Substitutions in a minibinder against a Bacillaceae DUF4467 protein

The target was a DUF4467 domain-containing protein from Bacillaceae, possibly a single domain of it: MKISVFLIISSLLFIYGCENQKEVDQKKYDNRINQVITQENIRLQKENAVADDEIQKREDTGIVVYSNGEVIELMYEVDSSKKIEVLYVFNKKKDQYEWVPVHSAKYNKITGQLKDHEYIENLGVK

The starting binder had 78 residues: DDERNRIIREILEDFAEEYYKKNGRYPDQLTEDDAEDLLKKFKKVINGDDDDDDDDYYYQYYDLFYIYYAKLLKKLRQ

In silico complex, binder last:
Amino acid sequence: MKISVFLIISSLLFIYGCENQKEVDQKKYDNRINQVITQENIRLQKENAVADDEIQKREDTGIVVYSNGEVIELMYEVDSSKKIEVLYVFNKKKDQYEWVPVHSAKYNKITGQLKDHEYIENLGVK
Amino acid sequence: DDERNRIIREILEDFAEEYYKKNGRYPDQLTEDDAEDLLKKFKKVINGDDDDDDDDYYYQYYDLFYIYYAKLLKKLRQ
């Protein structure tokens, strides 16, 4: 009896540990991801690039987090035929994320220096 | 800004009209080469013929060409 209870507890700890890592990473970056999606929607609205009822929702957005949350990439579709990729980089002095235009020199420098991702969400974006 | 957006829309309208004249239809989307060419055209409209300017600044408008073309195409197809 005691050996069986010990084996069950050990198995639960192992399963809980493996499954919990995704939840820990999601919780770690959740607020930063939501902030970046909000900033992207503000950017699109300022450019009159979205209709009033066409804001980008998190469930429709591919997300990749790098560099302990300091770099966040978003991917979403425009009119089902073109994927837009945007990069946000945390500015520690201003305590906020800043948009970095694709193909810019800064974009190329940052993306050329990135290591493996730390968190991925929704990469099968519609 | 309204003037910048107007220039982008005019560039896209001219592109779509020329494409239609050649192909008998509007393109379903901009290619990357098309977007780069249109961005260079936008740069020339803003700065004239001065090729010394940093292209890097203009990449902030790159996404807008794709987004505005999707809107234009919707209008053109009714």

The site comprised the target's helical R43, K46, E47 and A105, strand residues including V78, D79, K82, I84 and W99, and loops carrying N48, A49, S81 and P101 to S104. The binder met it mainly through its third helix. Nothing was measured in the laboratory: all structures were predicted, and each effect was judged from a computed interface score. Each design was compared with the baseline, the best design up to that point.

The first design combined Y62N and Y66E, replacing tyrosines that lay against target H103 and target K82 and I84, respectively. Computed binding went down sharply, and the binder could not be placed reliably. Small polar side chains probably could not replace the broad ring surfaces.

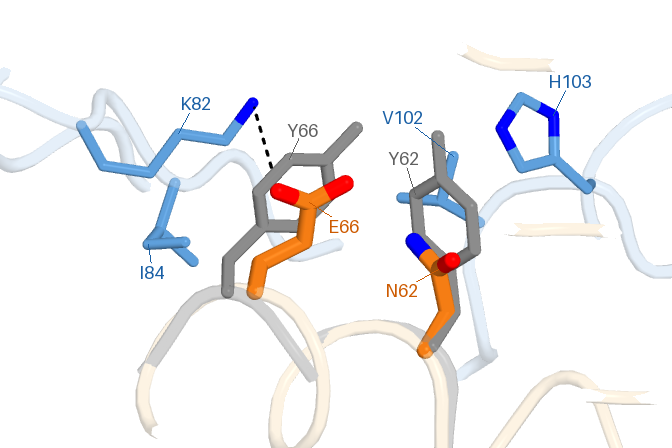
Y62N and Y66E beside target K82, I84, V102 and H103, with old side chains gray, new ones orange and target residues blue. The close-ups each come from a single predicted structure, whose polar contacts are dashed; the description keeps to bonds found in a majority of the models.

D56N and A70N altered an aspartate that touched target S104 and hydrogen-bonded to the A105 backbone, and an alanine resting on target D79. Predicted binding was much weaker, with no dependable pose. Either the lost charge or the added bulk may have been responsible.

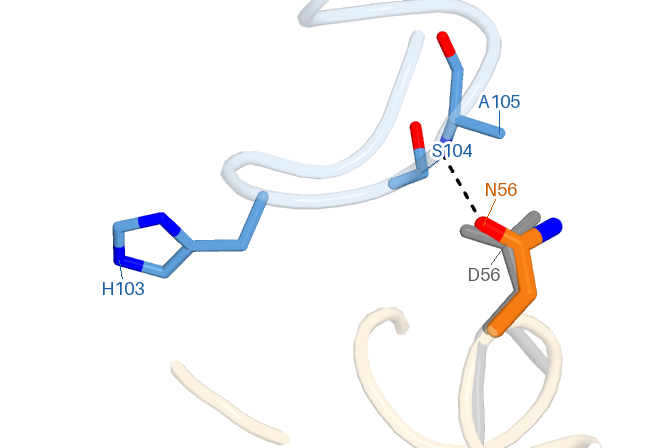
D56N near target H103, S104 and A105.

Q29H, Y66D and A70T changed a loop residue grazing target S81 and K82, the tyrosine over target K82 and I84, and the alanine at target D79. This design was inferior by the score. D66 formed a salt bridge with K82 but missed I84, T70 still met D79, and H29 made no lasting contact. Binder K71 also left target A49. Charge pairing apparently did not compensate for lost nonpolar packing.

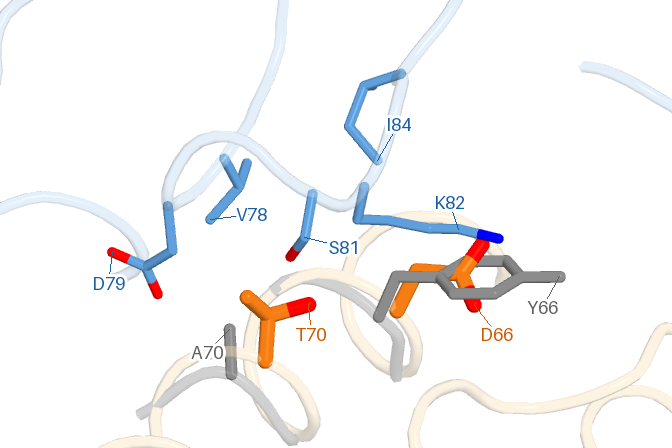
Y66D and A70T with target V78, D79, K82 and I84.

D56Y was paired with K74Y, replacing the aspartate at target S104 and A105 and a lysine that brushed target D79. The pair was predicted to diminish binding greatly and gave no trustworthy pose. A ring may have fitted poorly where a carboxylate had met the target backbone.

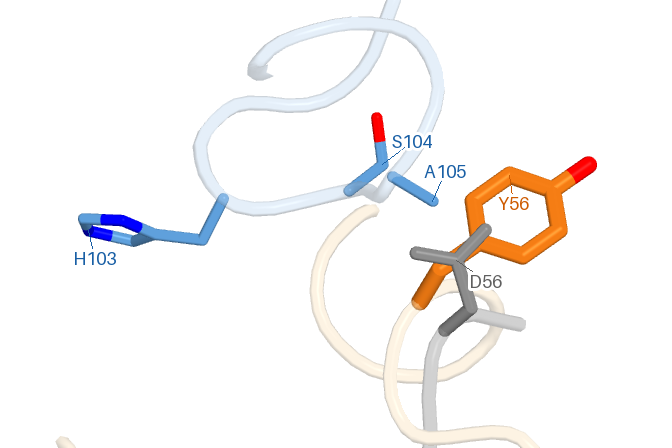
D56Y beside target H103, S104 and A105.

D28N, Y59W and L64H came together, at residues that had skimmed target S81, leaned on target H103 and packed against target E47, respectively. Computed binding fell steeply, and the binder's placement became uncertain. An oversized ring at 59 and a polar one at 64 were both plausible causes.

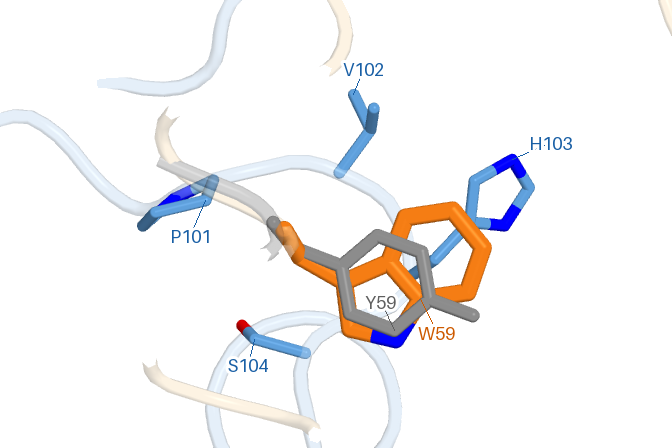
Y59W against target P101 to S104.

R4Y and E36F removed a salt bridge to target E47 and a glutamate that only just reached target H103. Predicted binding was stronger, and this design became the baseline. Y4 had no persistent contact, whereas F36 packed on H103. Another ring against that histidine was the likelier source of the gain, although the substitutions were not tested separately.

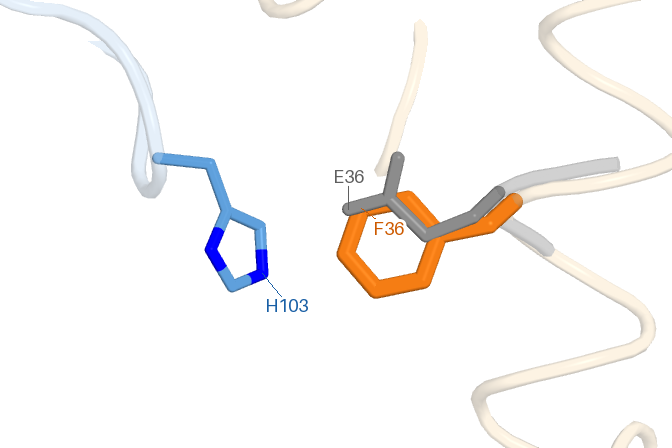
E36F beside target H103.

N5Q, Q29T and D53G followed. N5 had hydrogen-bonded to target E47 and its backbone, Q29 lay at the edge of target S81 and K82, and D53 had no regular partner. The design was superior by the score, and all three substitutions were carried forward. Q5 hydrogen-bonded to the target's K46 backbone and N48 and packed on E47 and N48, while binder I67 lost contact with target I84. T29 remained marginal and G53 free, so glutamine's longer reach was a plausible but unproven explanation.

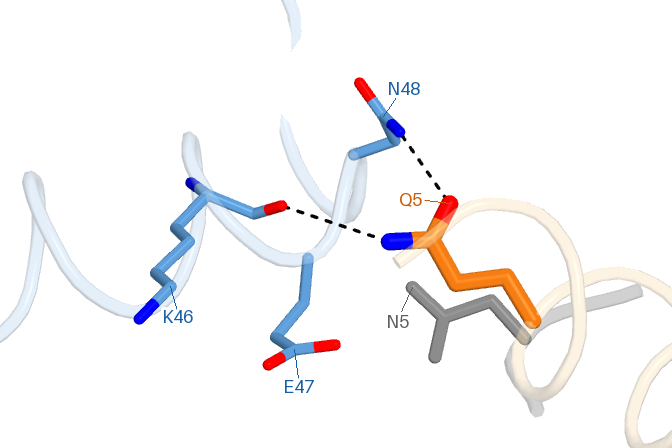
N5Q with target K46, E47 and N48.

T29S and I46V trimmed the threonine near target S81 and K82 and an isoleucine away from the interface. Computed binding was essentially unchanged, and the baseline stayed. S29 gained a hydrogen bond to S81, perhaps too exposed to improve on bonding with water.

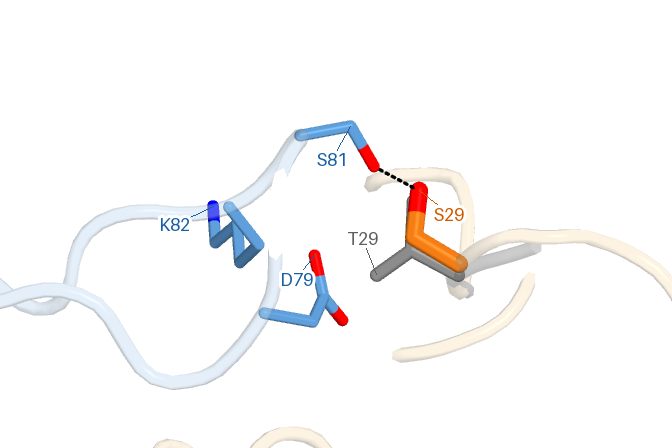
T29S near target D79, S81 and K82.

Y62Q and Y66G removed the rings covering target V102 and H103 and target K82 and I84. The design was far inferior by the score, and no reliable complex emerged. Lost packing was again the likely cause, and glycine may also have loosened the helix.

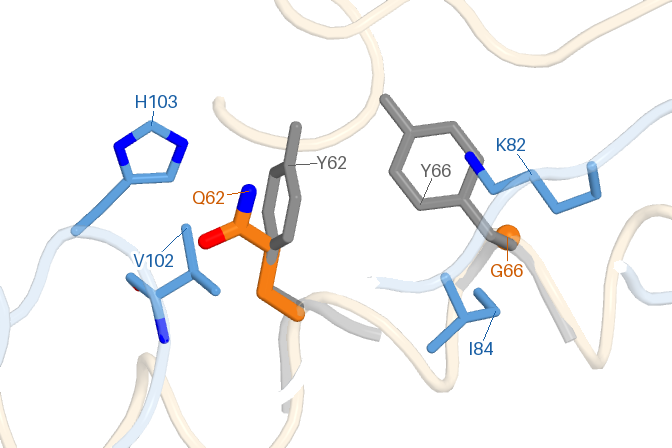
Y62Q and Y66G with target K82, I84, V102 and H103.

T29A and D63E altered the threonine bordering target S81 and K82 and an aspartate that paired with target R43 and touched I84. Computed binding went down. A29 still grazed S81, and E63 packed on target I84 and V102 but lost the salt bridge. Although binder I67 regained I84, the result suggested that the acid's length mattered as well as its charge.

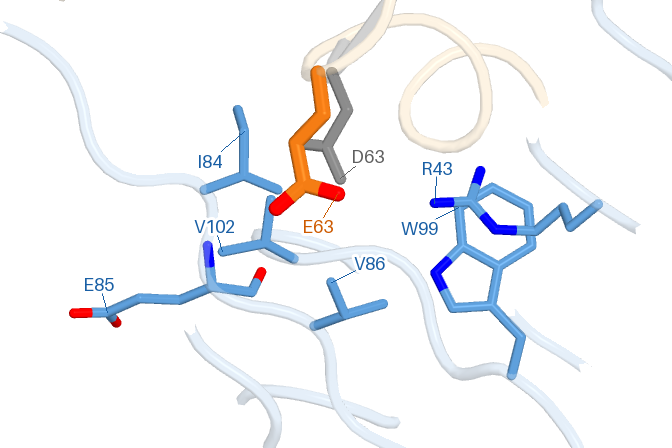
D63E among target R43, I84, W99 and V102.

D28H and D63K replaced an aspartate skirting target D79 and S81 and the partner of target R43. Predicted binding was far weaker, without a convincing pose. A lysine facing R43 would be expected to turn attraction into repulsion.

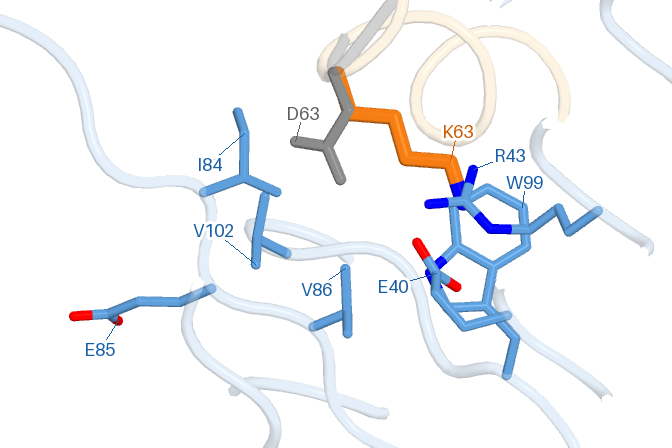
D63K, laid onto the baseline pose, near target E40, R43 and I84.

Y4W, D56E and I67K changed a tyrosine without stable contacts, the aspartate at target S104 and A105, and an isoleucine seated on target A49 and V78. Computed binding dropped heavily, and the pose was left in doubt. Placing a charge on that nonpolar patch seemed the likeliest cost.

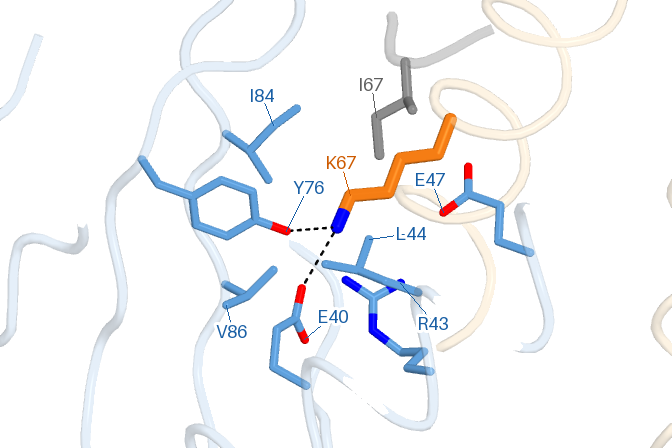
I67K near target R43, L44, E47 and I84.

R9S and D56W replaced an arginine that brushed target N48 and the aspartate bonded to the target's A105 backbone. They were predicted to diminish binding markedly. S9 made no sustained contact, and W56 lay on target P101 instead. That packing probably could not replace the hydrogen bond.

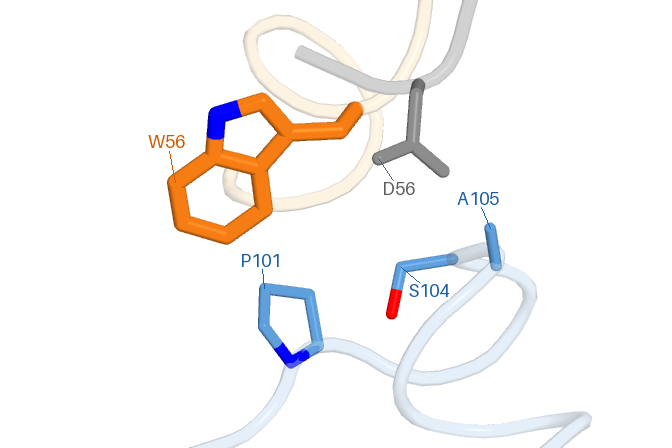
D56W with target P101, S104 and A105.

Y4F and L64A involved the unengaged tyrosine and the leucine against target E47. The result was much inferior by the score. F4 remained unengaged, and A64 only skimmed target N48. Binder Q5 lost its bond to N48, and binder K71 left target A49, suggesting that leucine's bulk supported neighboring contacts.

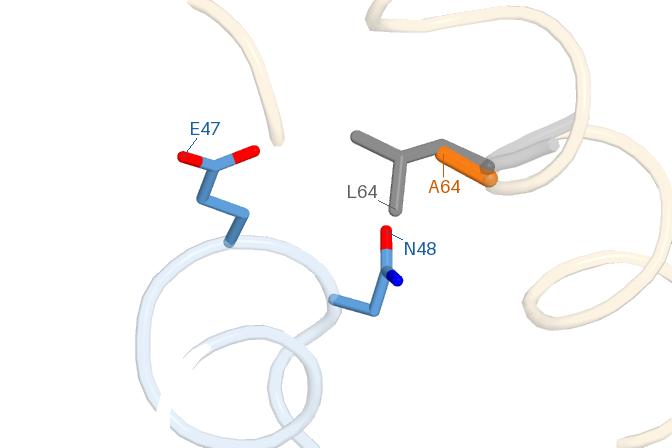
L64A beside target E47 and N48.

D56K, Y59F and A70H altered the aspartate at target A105, the tyrosine on target H103 and S104, and an alanine just reaching target V78 and D79. Predicted binding weakened greatly. F59 kept its packing, and H70 packed on V78 and D79 and bonded to the V78 backbone, but K56 had no lasting partner. Charge reversal at 56 was therefore the leading suspect.

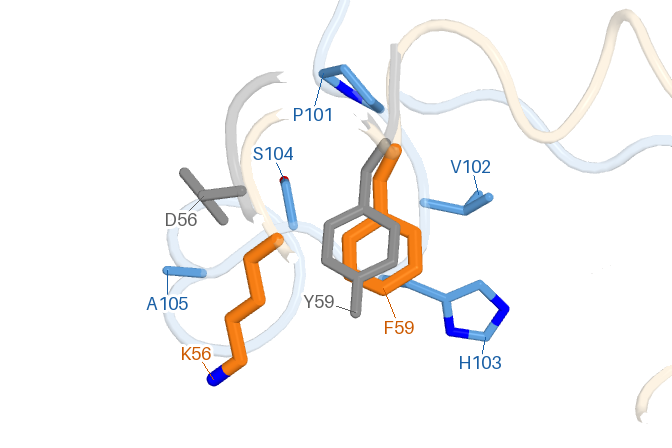
D56K and Y59F along target P101 to A105.

R9S, Q60K and Y62V changed residues that had grazed target N48, rested on target W99, and covered target V102 and H103, respectively. Computed binding went down a long way. K60 packed on W99 and P101, and binder E32 gained a hydrogen bond to H103, but S9 and V62 were out of contact. Valine was probably too short to stand in for the ring.

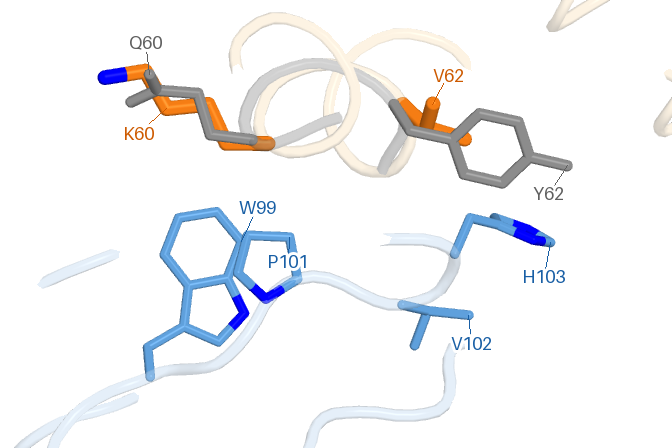
Q60K and Y62V with target W99, P101, V102 and H103.

Y4K and D56M replaced the free tyrosine and the aspartate at target S104 and A105. This design scored as far inferior. K4 found no steady partner, while M56 packed on target P101 and K106. The loss of the backbone hydrogen bond again offered an explanation.

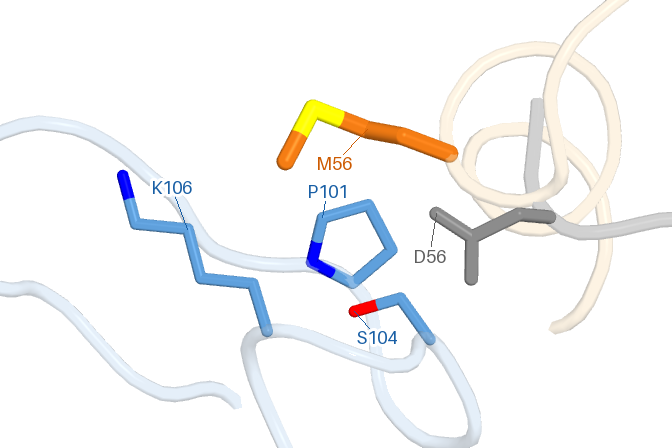
D56M near target P101, S104 and K106, with the old binder laid onto the new pose.

D2E, T29S and D56E modified residues lying near target N48, near target S81 and K82, and against target S104 and A105, respectively. Predicted binding held about level, and the baseline was retained. E2 made no regular contact, S29 bonded to S81, and E56 preserved the A105 backbone bond. Either acid thus seemed acceptable at 56, which pointed to I67K as the more likely liability in the earlier design containing D56E.

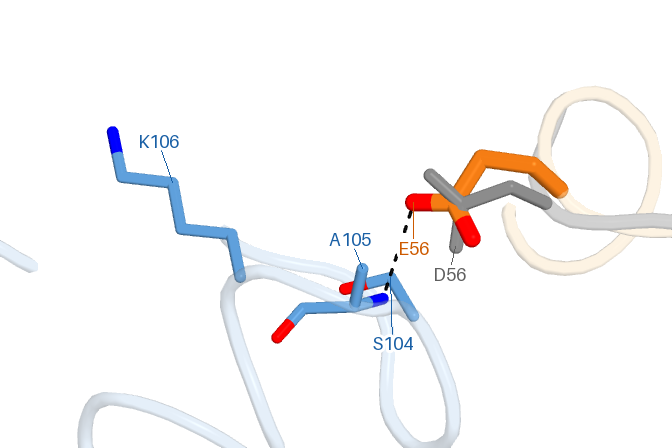
D56E beside target S104, A105 and K106.

Y4E and Y62F changed the free tyrosine and the one over target V102 and H103. The score showed little difference, so neither was adopted. E4 stayed out of contact and F62 kept both partners. Elsewhere, binder E32 bonded to H103, and binder Q5 lost its bond to the target's K46 backbone. The ring at 62 evidently mattered more than its hydroxyl.

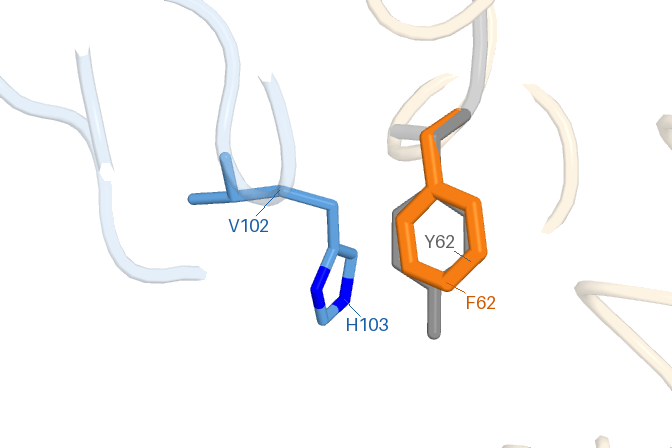
Y62F against target V102 and H103.

The best design overall carried R4Y, N5Q, Q29T, E36F and D53G. It had a confidently modelled interface and was far superior to the start by the score: DDEYQRIIREILEDFAEEYYKKNGRYPDTLTEDDAFDLLKKFKKVINGDDDDGDDDYYYQYYDLFYIYYAKLLKKLRQ

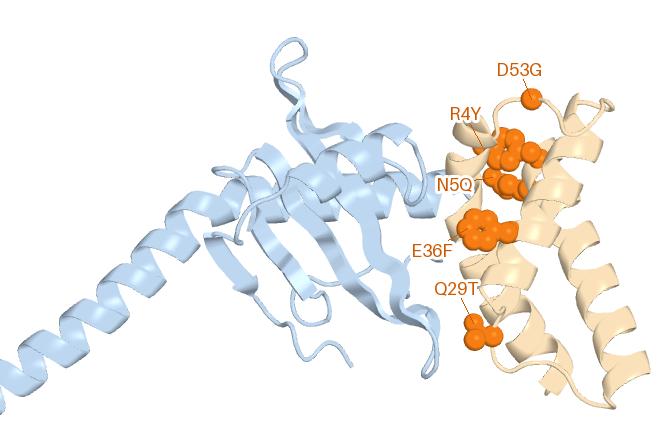
The final complex, with the target pale blue, the binder pale orange and side chains that differ from the start as orange spheres.

Because substitutions came in groups, the preferences of individual positions remained inferences. The predictions favored aromatic rings at binder positions 36, 59 and 62 around target H103, with tyrosine or phenylalanine serving at 62, and tyrosine at 66 over target K82 and I84. They favored an acid at 56 for the target's A105 backbone, aspartate specifically at 63 for target R43, and glutamine at 5 for target K46 to N48. Binder L64 and I67 were best left bulky and nonpolar against target E47, A49 and V78, alongside the retained contacts of binder Q60 with target W99, Y68 with target E47 and A49, and K71 with target A49 and E54. Binder positions 4 and 29 appeared more tolerant. Designs fared poorly in the predictions when they removed the acid at 56 or 63, gave up the rings at 62 or 66, shrank 64 or made it polar, or put a charge at 67.